Substitutions in a minibinder against a bacterial AMMECR1 domain-containing protein

Target, a bacterial AMMECR1 domain-containing protein: MDLREYIVGLARKAIETYLREGKIITPPPDLPDYLKKRAGTFVSLHKRSTGELRGCIGTILPTTSNIAEEIIRNAISAATEDPRFPPVTLDELDDIEISVDVLSPLEEVRDIRELDPKKYGVVVEKGWRRGVLLPDLEGVDTIEDQLSIALAKAGISPYENFKVYRFSVTRFKE

Starting binder: GREELRKLLFEELRKGTIEEFMEFLKEVSEKLKNEKEAEDFFDEIFSLFAYTQDAEYDLKLFGFVGELEEEFKRR

Every structure and effect reported here came from a computational prediction, and none was measured.

1. The first design carried F46R in the binder's third helix, and the predicted effect was positive. Phe46 had rested against the target's Arg129, Ala154 and Gly155. Arginine stayed against the latter two and added a hydrogen bond to the backbone of target Ala152, which a phenyl ring cannot offer. That bond, along with new backbone bonds from binder Phe49 and Tyr51, may have outweighed the loss of a salt bridge between binder Asp43 and target Arg129. F46R was carried forward.

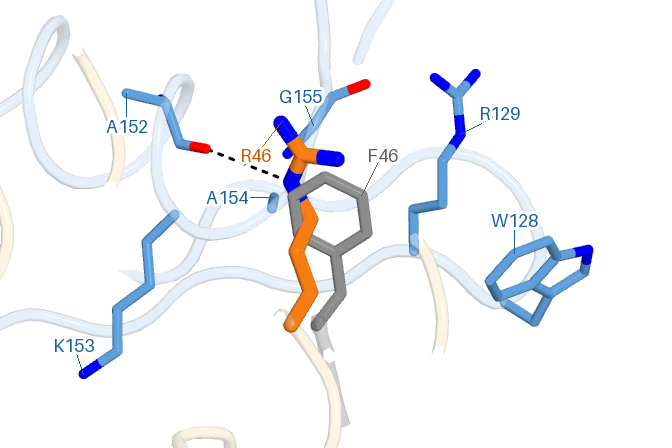
F46R beside target Arg129, Ala152, Ala154 and Gly155, with the old side chain in gray, the new one in orange and target residues in blue. Only one of the repeated predictions is pictured each time, with dashes for its possible hydrogen bonds; the discussion ignores those that don't recur across predictions.

2. Adding F49Y in helix 3 and D58E in helix 4 was predicted to impair binding severely. Binder Phe49 had lain against target Pro83 and Arg84, while binder Asp58 formed a salt bridge with target Lys153. An extra hydroxyl or methylene can upset a close fit, but the binder could not be placed reliably, so neither substitution could be singled out. Both were dropped.

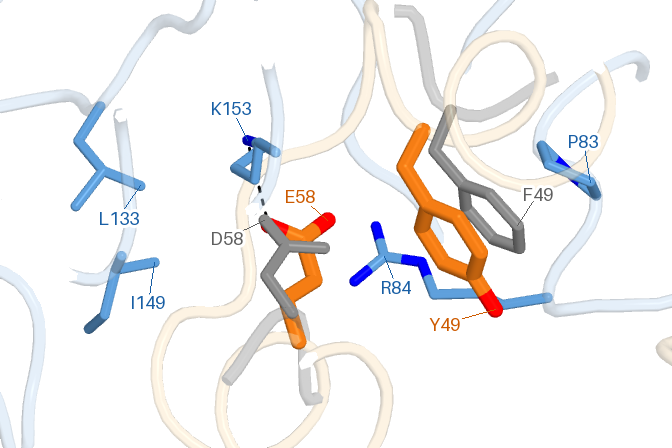
F49Y and D58E with target Pro83, Arg84, Leu133, Ile149 and Lys153.

3. With R46W and the helix 4 substitution Y57W, the modelled interaction got much weaker. The pair replaced the arginine bonded to the backbone of target Ala152 and the tyrosine lying against target Arg84. Bulky indole rings may have been hard to accommodate at either site, although there was no trustworthy complex to inspect. The F46R design remained the best so far.

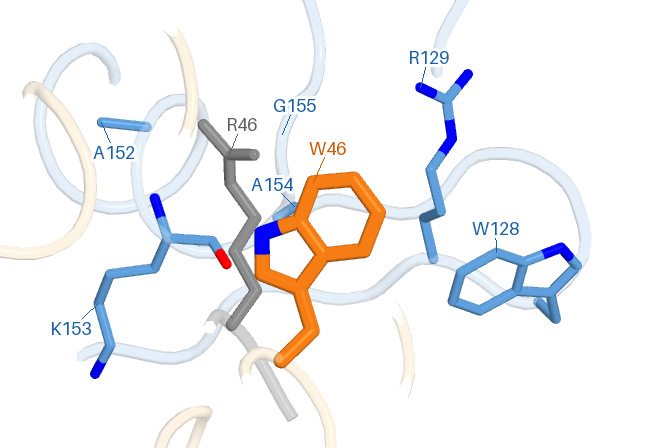
R46W near target Trp128, Arg129 and Ala152 through Gly155.

4. R14T in helix 1, combined with F62L in helix 4, was computed to be highly unfavorable. Binder Arg14 had hydrogen-bonded to the backbone of target Thr80 and Phe85, and binder Phe62 had covered target Ala152 and Lys153. The smaller replacements might have fallen short of those partners, but the binding arrangement was too uncertain to tell. Neither was kept.

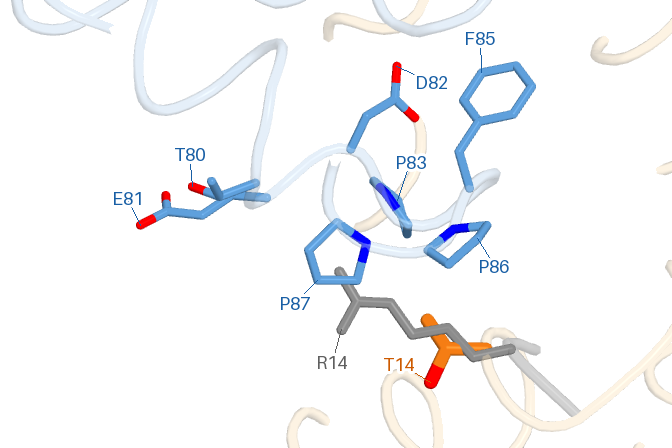
R14T alongside target Thr80, Pro83, Phe85 and Pro87.

5. D54G, in the binder loop between helices 3 and 4, was expected to reduce affinity. Aspartate had touched target Leu53 and formed a salt bridge with target Arg84, whereas glycine hardly reached either. Neighboring binder Gln53 picked up backbone hydrogen bonds, while binder Arg14 and Phe49 lost some. Removing the charge pair was a plausible cost in this background, and the design was set aside.

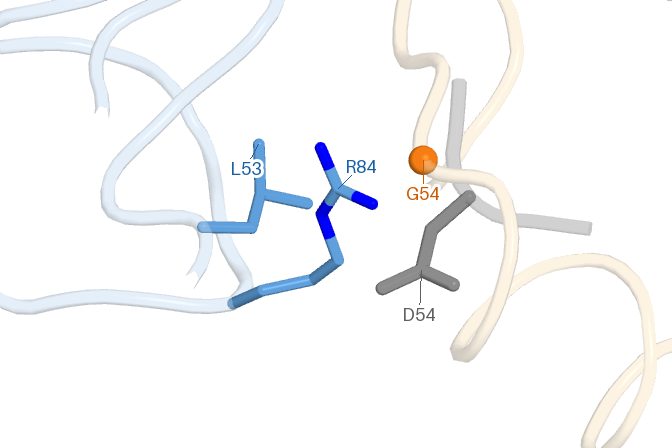
D54G with target Leu53 and Arg84.

6. The next design paired L13S in helix 1 with Y51N in the loop, and it was predicted to improve binding greatly. Leucine had only leaned on target Pro83; serine kept that contact and hydrogen-bonded to its backbone. Binder Asn51 preserved tyrosine's main-chain bond with target Gly58 and also settled against that residue. Binder Arg14 gained contacts with target Asp82, Pro83 and Phe85, although binder Asp54 lost its salt bridge. Smaller polar side chains may have allowed a closer fit to the target's backbone, but their separate contributions were unknown. Both joined F46R in the best design so far.

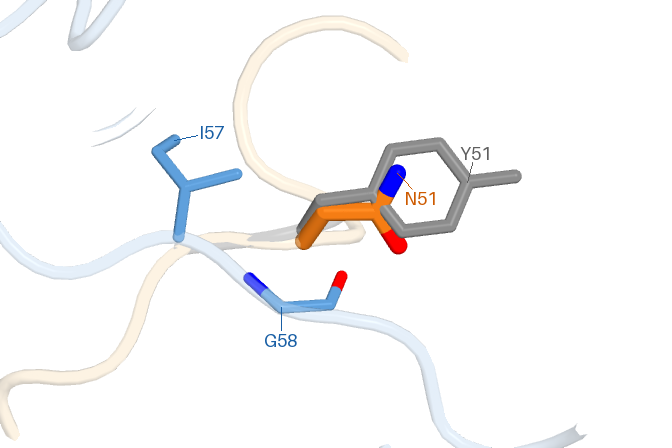
Y51N next to target Ile57 and Gly58.

7. For F10Y in helix 1 together with T52S in the loop, the predicted effect was negative. Tyrosine kept phenylalanine's contacts with target Glu81 and Pro83 and bonded to the backbone of target Thr80. Serine gained a hydrogen bond to target Arg84 but gave up threonine's packing against target Pro83 and Arg84. Binder Arg14 and Phe49 also lost contacts. The new bonds apparently did not make up for these losses, and the pair was discarded.

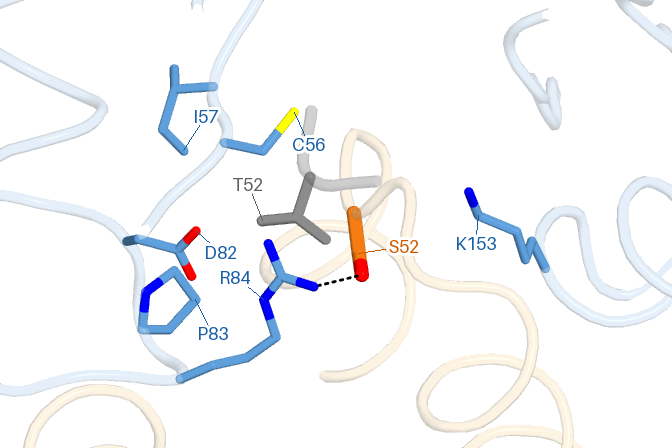
T52S among target Ile57, Pro83, Arg84 and Lys153.

8. F49I on its own made the modelled interaction far weaker. The binder's phenylalanine had packed against target Pro83 and Arg84 while its backbone bonded to target Lys153, linking two stretches of the site. No dependable placement emerged with isoleucine. A shorter, branched side chain probably could not stand in for the flat ring despite being hydrophobic, and Phe49 stayed.

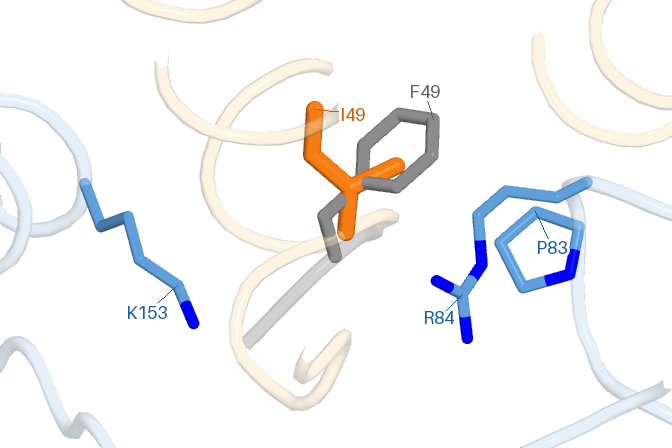
F49I with target Pro83, Arg84 and Lys153.

9. R46M was computed to be unfavorable. Methionine is long and flexible like arginine, but its side chain cannot donate a hydrogen bond. It touched only target Gly155, losing the bond to the backbone of target Ala152 and the contact with Ala154. This suggested that arginine's polar tip mattered beyond its reach, and Arg46 was retained.

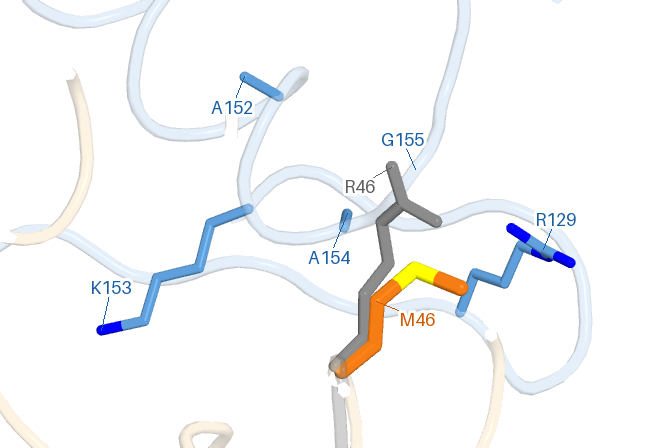
R46M near target Arg129, Ala152, Ala154 and Gly155.

10. R46W, this time alone, was expected to reduce affinity sharply. Tryptophan lay across target Lys153, Ala154 and Gly155 but made no bond to Ala152, and the backbone of binder Phe49 lost its bond to target Lys153. Phenylalanine, methionine and tryptophan had now all fared worse than arginine, which suggested that this patch rewarded a well-placed hydrogen bond donor over hydrophobic bulk. The substitution was rejected.

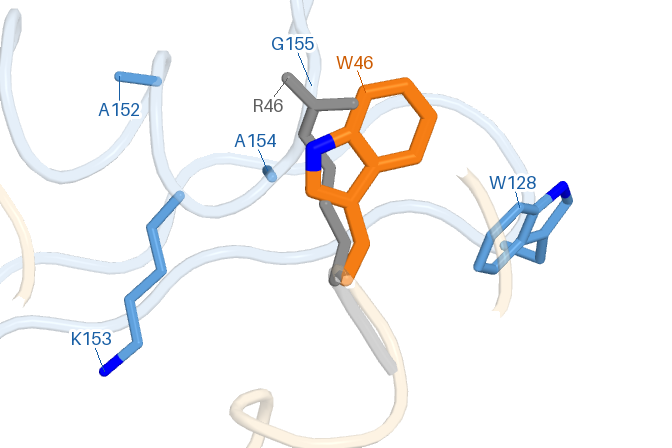
R46W beside target Trp128 and Ala152 through Gly155.

11. Combining D54G with L59R in helix 4 was predicted to improve binding. Leucine had simply touched target Ile149. Arginine kept that contact and added a salt bridge with target Asp145 and a hydrogen bond to the backbone of target Gly139. Binder Gly54 again made little contact, while binder Thr52 reached target Ile57 and binder Gln53 formed a main-chain bond with target Cys56. Arginine's new partners offered one explanation, but glycine may also have cost less than in design 5, since the Asp54 salt bridge was already gone. L59R was not tested alone, and both substitutions were carried forward.

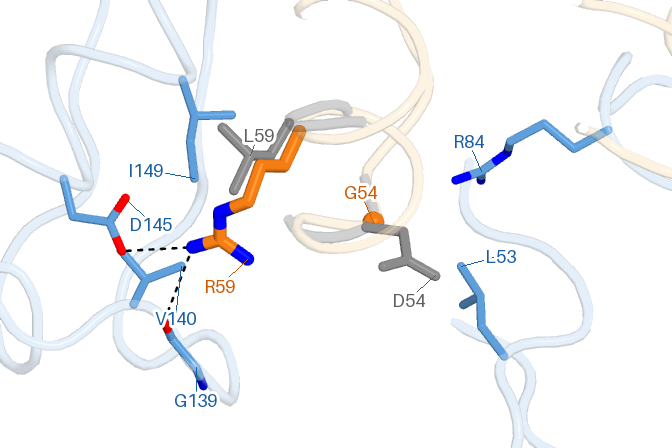
L59R and D54G with target Leu53, Arg84, Gly139, Asp145 and Ile149.

12. R14E with Y57F left predicted binding essentially unchanged. Glutamate lost arginine's hydrogen bonds to the backbone of target Thr80, Asp82 and Phe85, keeping a main-chain bond with Pro83 and contact with Pro86. Binder Phe57 lay against target Arg84 as tyrosine had. The contacts did not explain why the charge reversal and lost bonds were tolerated. The best design so far stayed as it was.

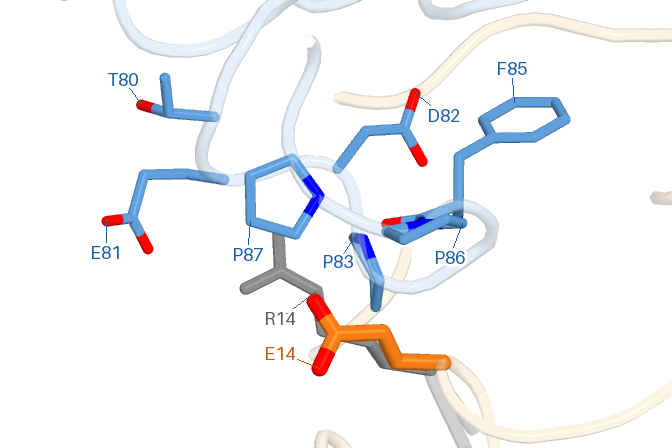
R14E alongside target Thr80, Asp82, Pro83, Phe85 and Pro86.

13. The predicted effect of D58F was negative. Phenylalanine still touched target Lys153 but could not replace aspartate's salt bridge with it. The bond from binder Phe49 to that lysine also disappeared, as did the packing of binder Thr52 against target Arg84. The lysine seemed to favor a negatively charged partner, and Asp58 was kept.

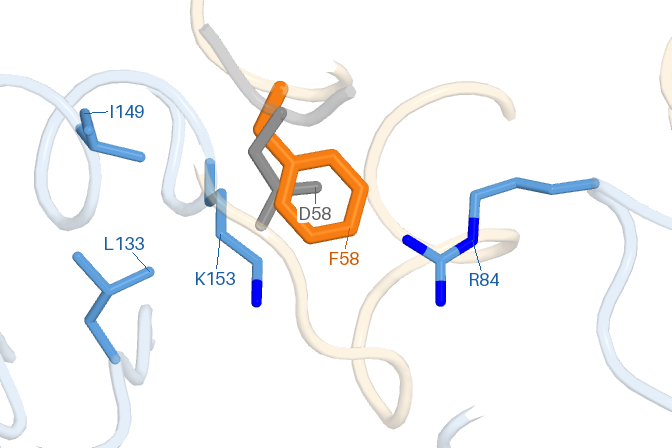
D58F near target Arg84, Leu133, Ile149 and Lys153.

14. A design with R14L and the loop substitution Q53R was computed to be strongly unfavorable. Leucine touched target Phe85 and Pro86 but made none of arginine's hydrogen bonds. Binder Gln53 had nestled among target Phe42, Cys56, Leu133 and Leu134, bonding to the backbone of Val132 and Leu134. Arginine lost those bonds and, despite gaining one to target Ser44, brought its positive charge close to target Arg171. The tolerance at binder position 14 in design 12 made Q53R the likelier cause, without proving it. Neither substitution was adopted.

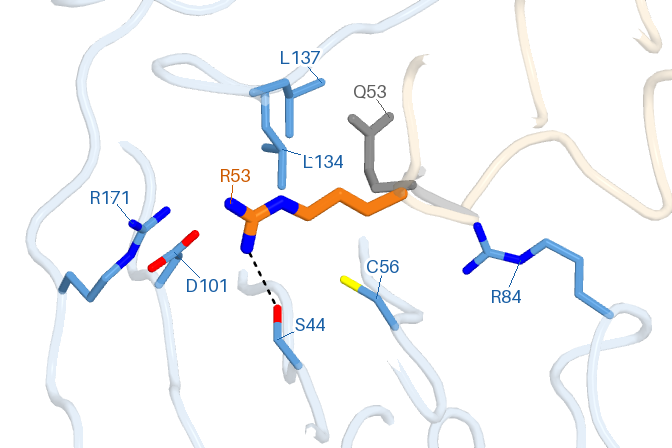
Q53R among target Ser44, Cys56, Leu134, Leu137 and Arg171.

15. F10K plus Y57F was expected to have little effect on affinity. Lysine exchanged phenylalanine's packing against target Glu81 for a salt bridge and still touched target Pro83, while the contacts of binder Ser13 and Arg14 shifted. Binder Phe57 again held its place against target Arg84, suggesting that the tyrosine hydroxyl was dispensable. With no clear gain, the pair was not carried forward.

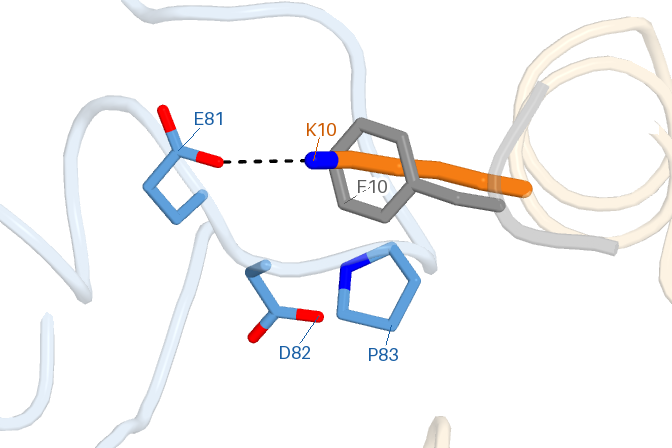
F10K with target Glu81, Asp82 and Pro83.

16. F49I, now in the background containing Gly54 and Arg59, was predicted to impair binding. Isoleucine touched target Lys153 but lost the ring's contacts with target Pro83 and Arg84, along with the backbone bond to the lysine. Binder Arg46 also lost contact with target Ala154. The penalty was smaller than in design 8, perhaps because the rest of the interface offered more support, but Phe49 was again retained.

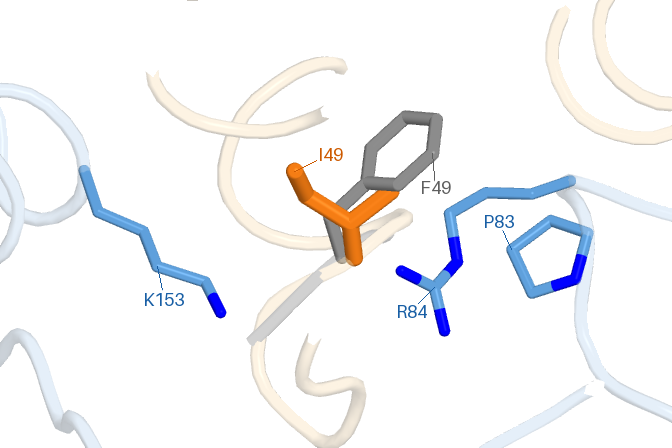
F49I beside target Pro83, Arg84 and Lys153.

The best design overall was design 11, which carried L13S, F46R, Y51N, D54G and L59R. Its modelled interaction was much stronger than that of the starting binder, and its interface was predicted with confidence.

Final binder: GREELRKLLFEESRKGTIEEFMEFLKEVSEKLKNEKEAEDFFDEIRSLFANTQGAEYDRKLFGFVGELEEEFKRR

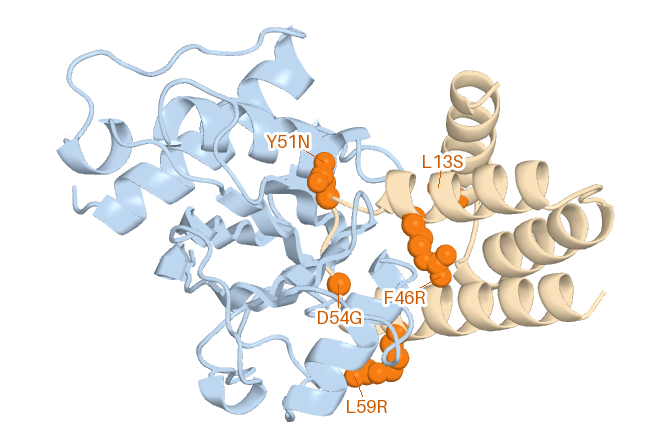
The whole final complex, with the target in pale blue, the binder in pale orange and the side chains that differ from the start as orange spheres.

The predictions favored a binder that hydrogen-bonded to this target's exposed backbone while preserving close packing around target Pro83 and Arg84. Single substitutions gave the clearest evidence for three binder positions: arginine at 46 to reach the backbone of target Ala152, phenylalanine at 49 to cover target Pro83 and Arg84, and aspartate at 58 to pair with target Lys153.

Paired substitutions gave less direct support for small polar residues at binder positions 13 and 51, threonine at 52, a neutral glutamine at 53 facing the backbone of target Val132 and Leu134, and arginine at 59 near target Asp145. Glycine at binder position 54 was favored only alongside Arg59, after aspartate's salt bridge had gone. Binder positions 10, 14 and 57 had some latitude, accepting lysine, glutamate and phenylalanine, respectively, in the pairs tried.

The predictions argued against hydrophobic replacements at binder positions 46 and 58, isoleucine in place of the ring at 49 and, more tentatively, a positive charge at 53 near target Arg171.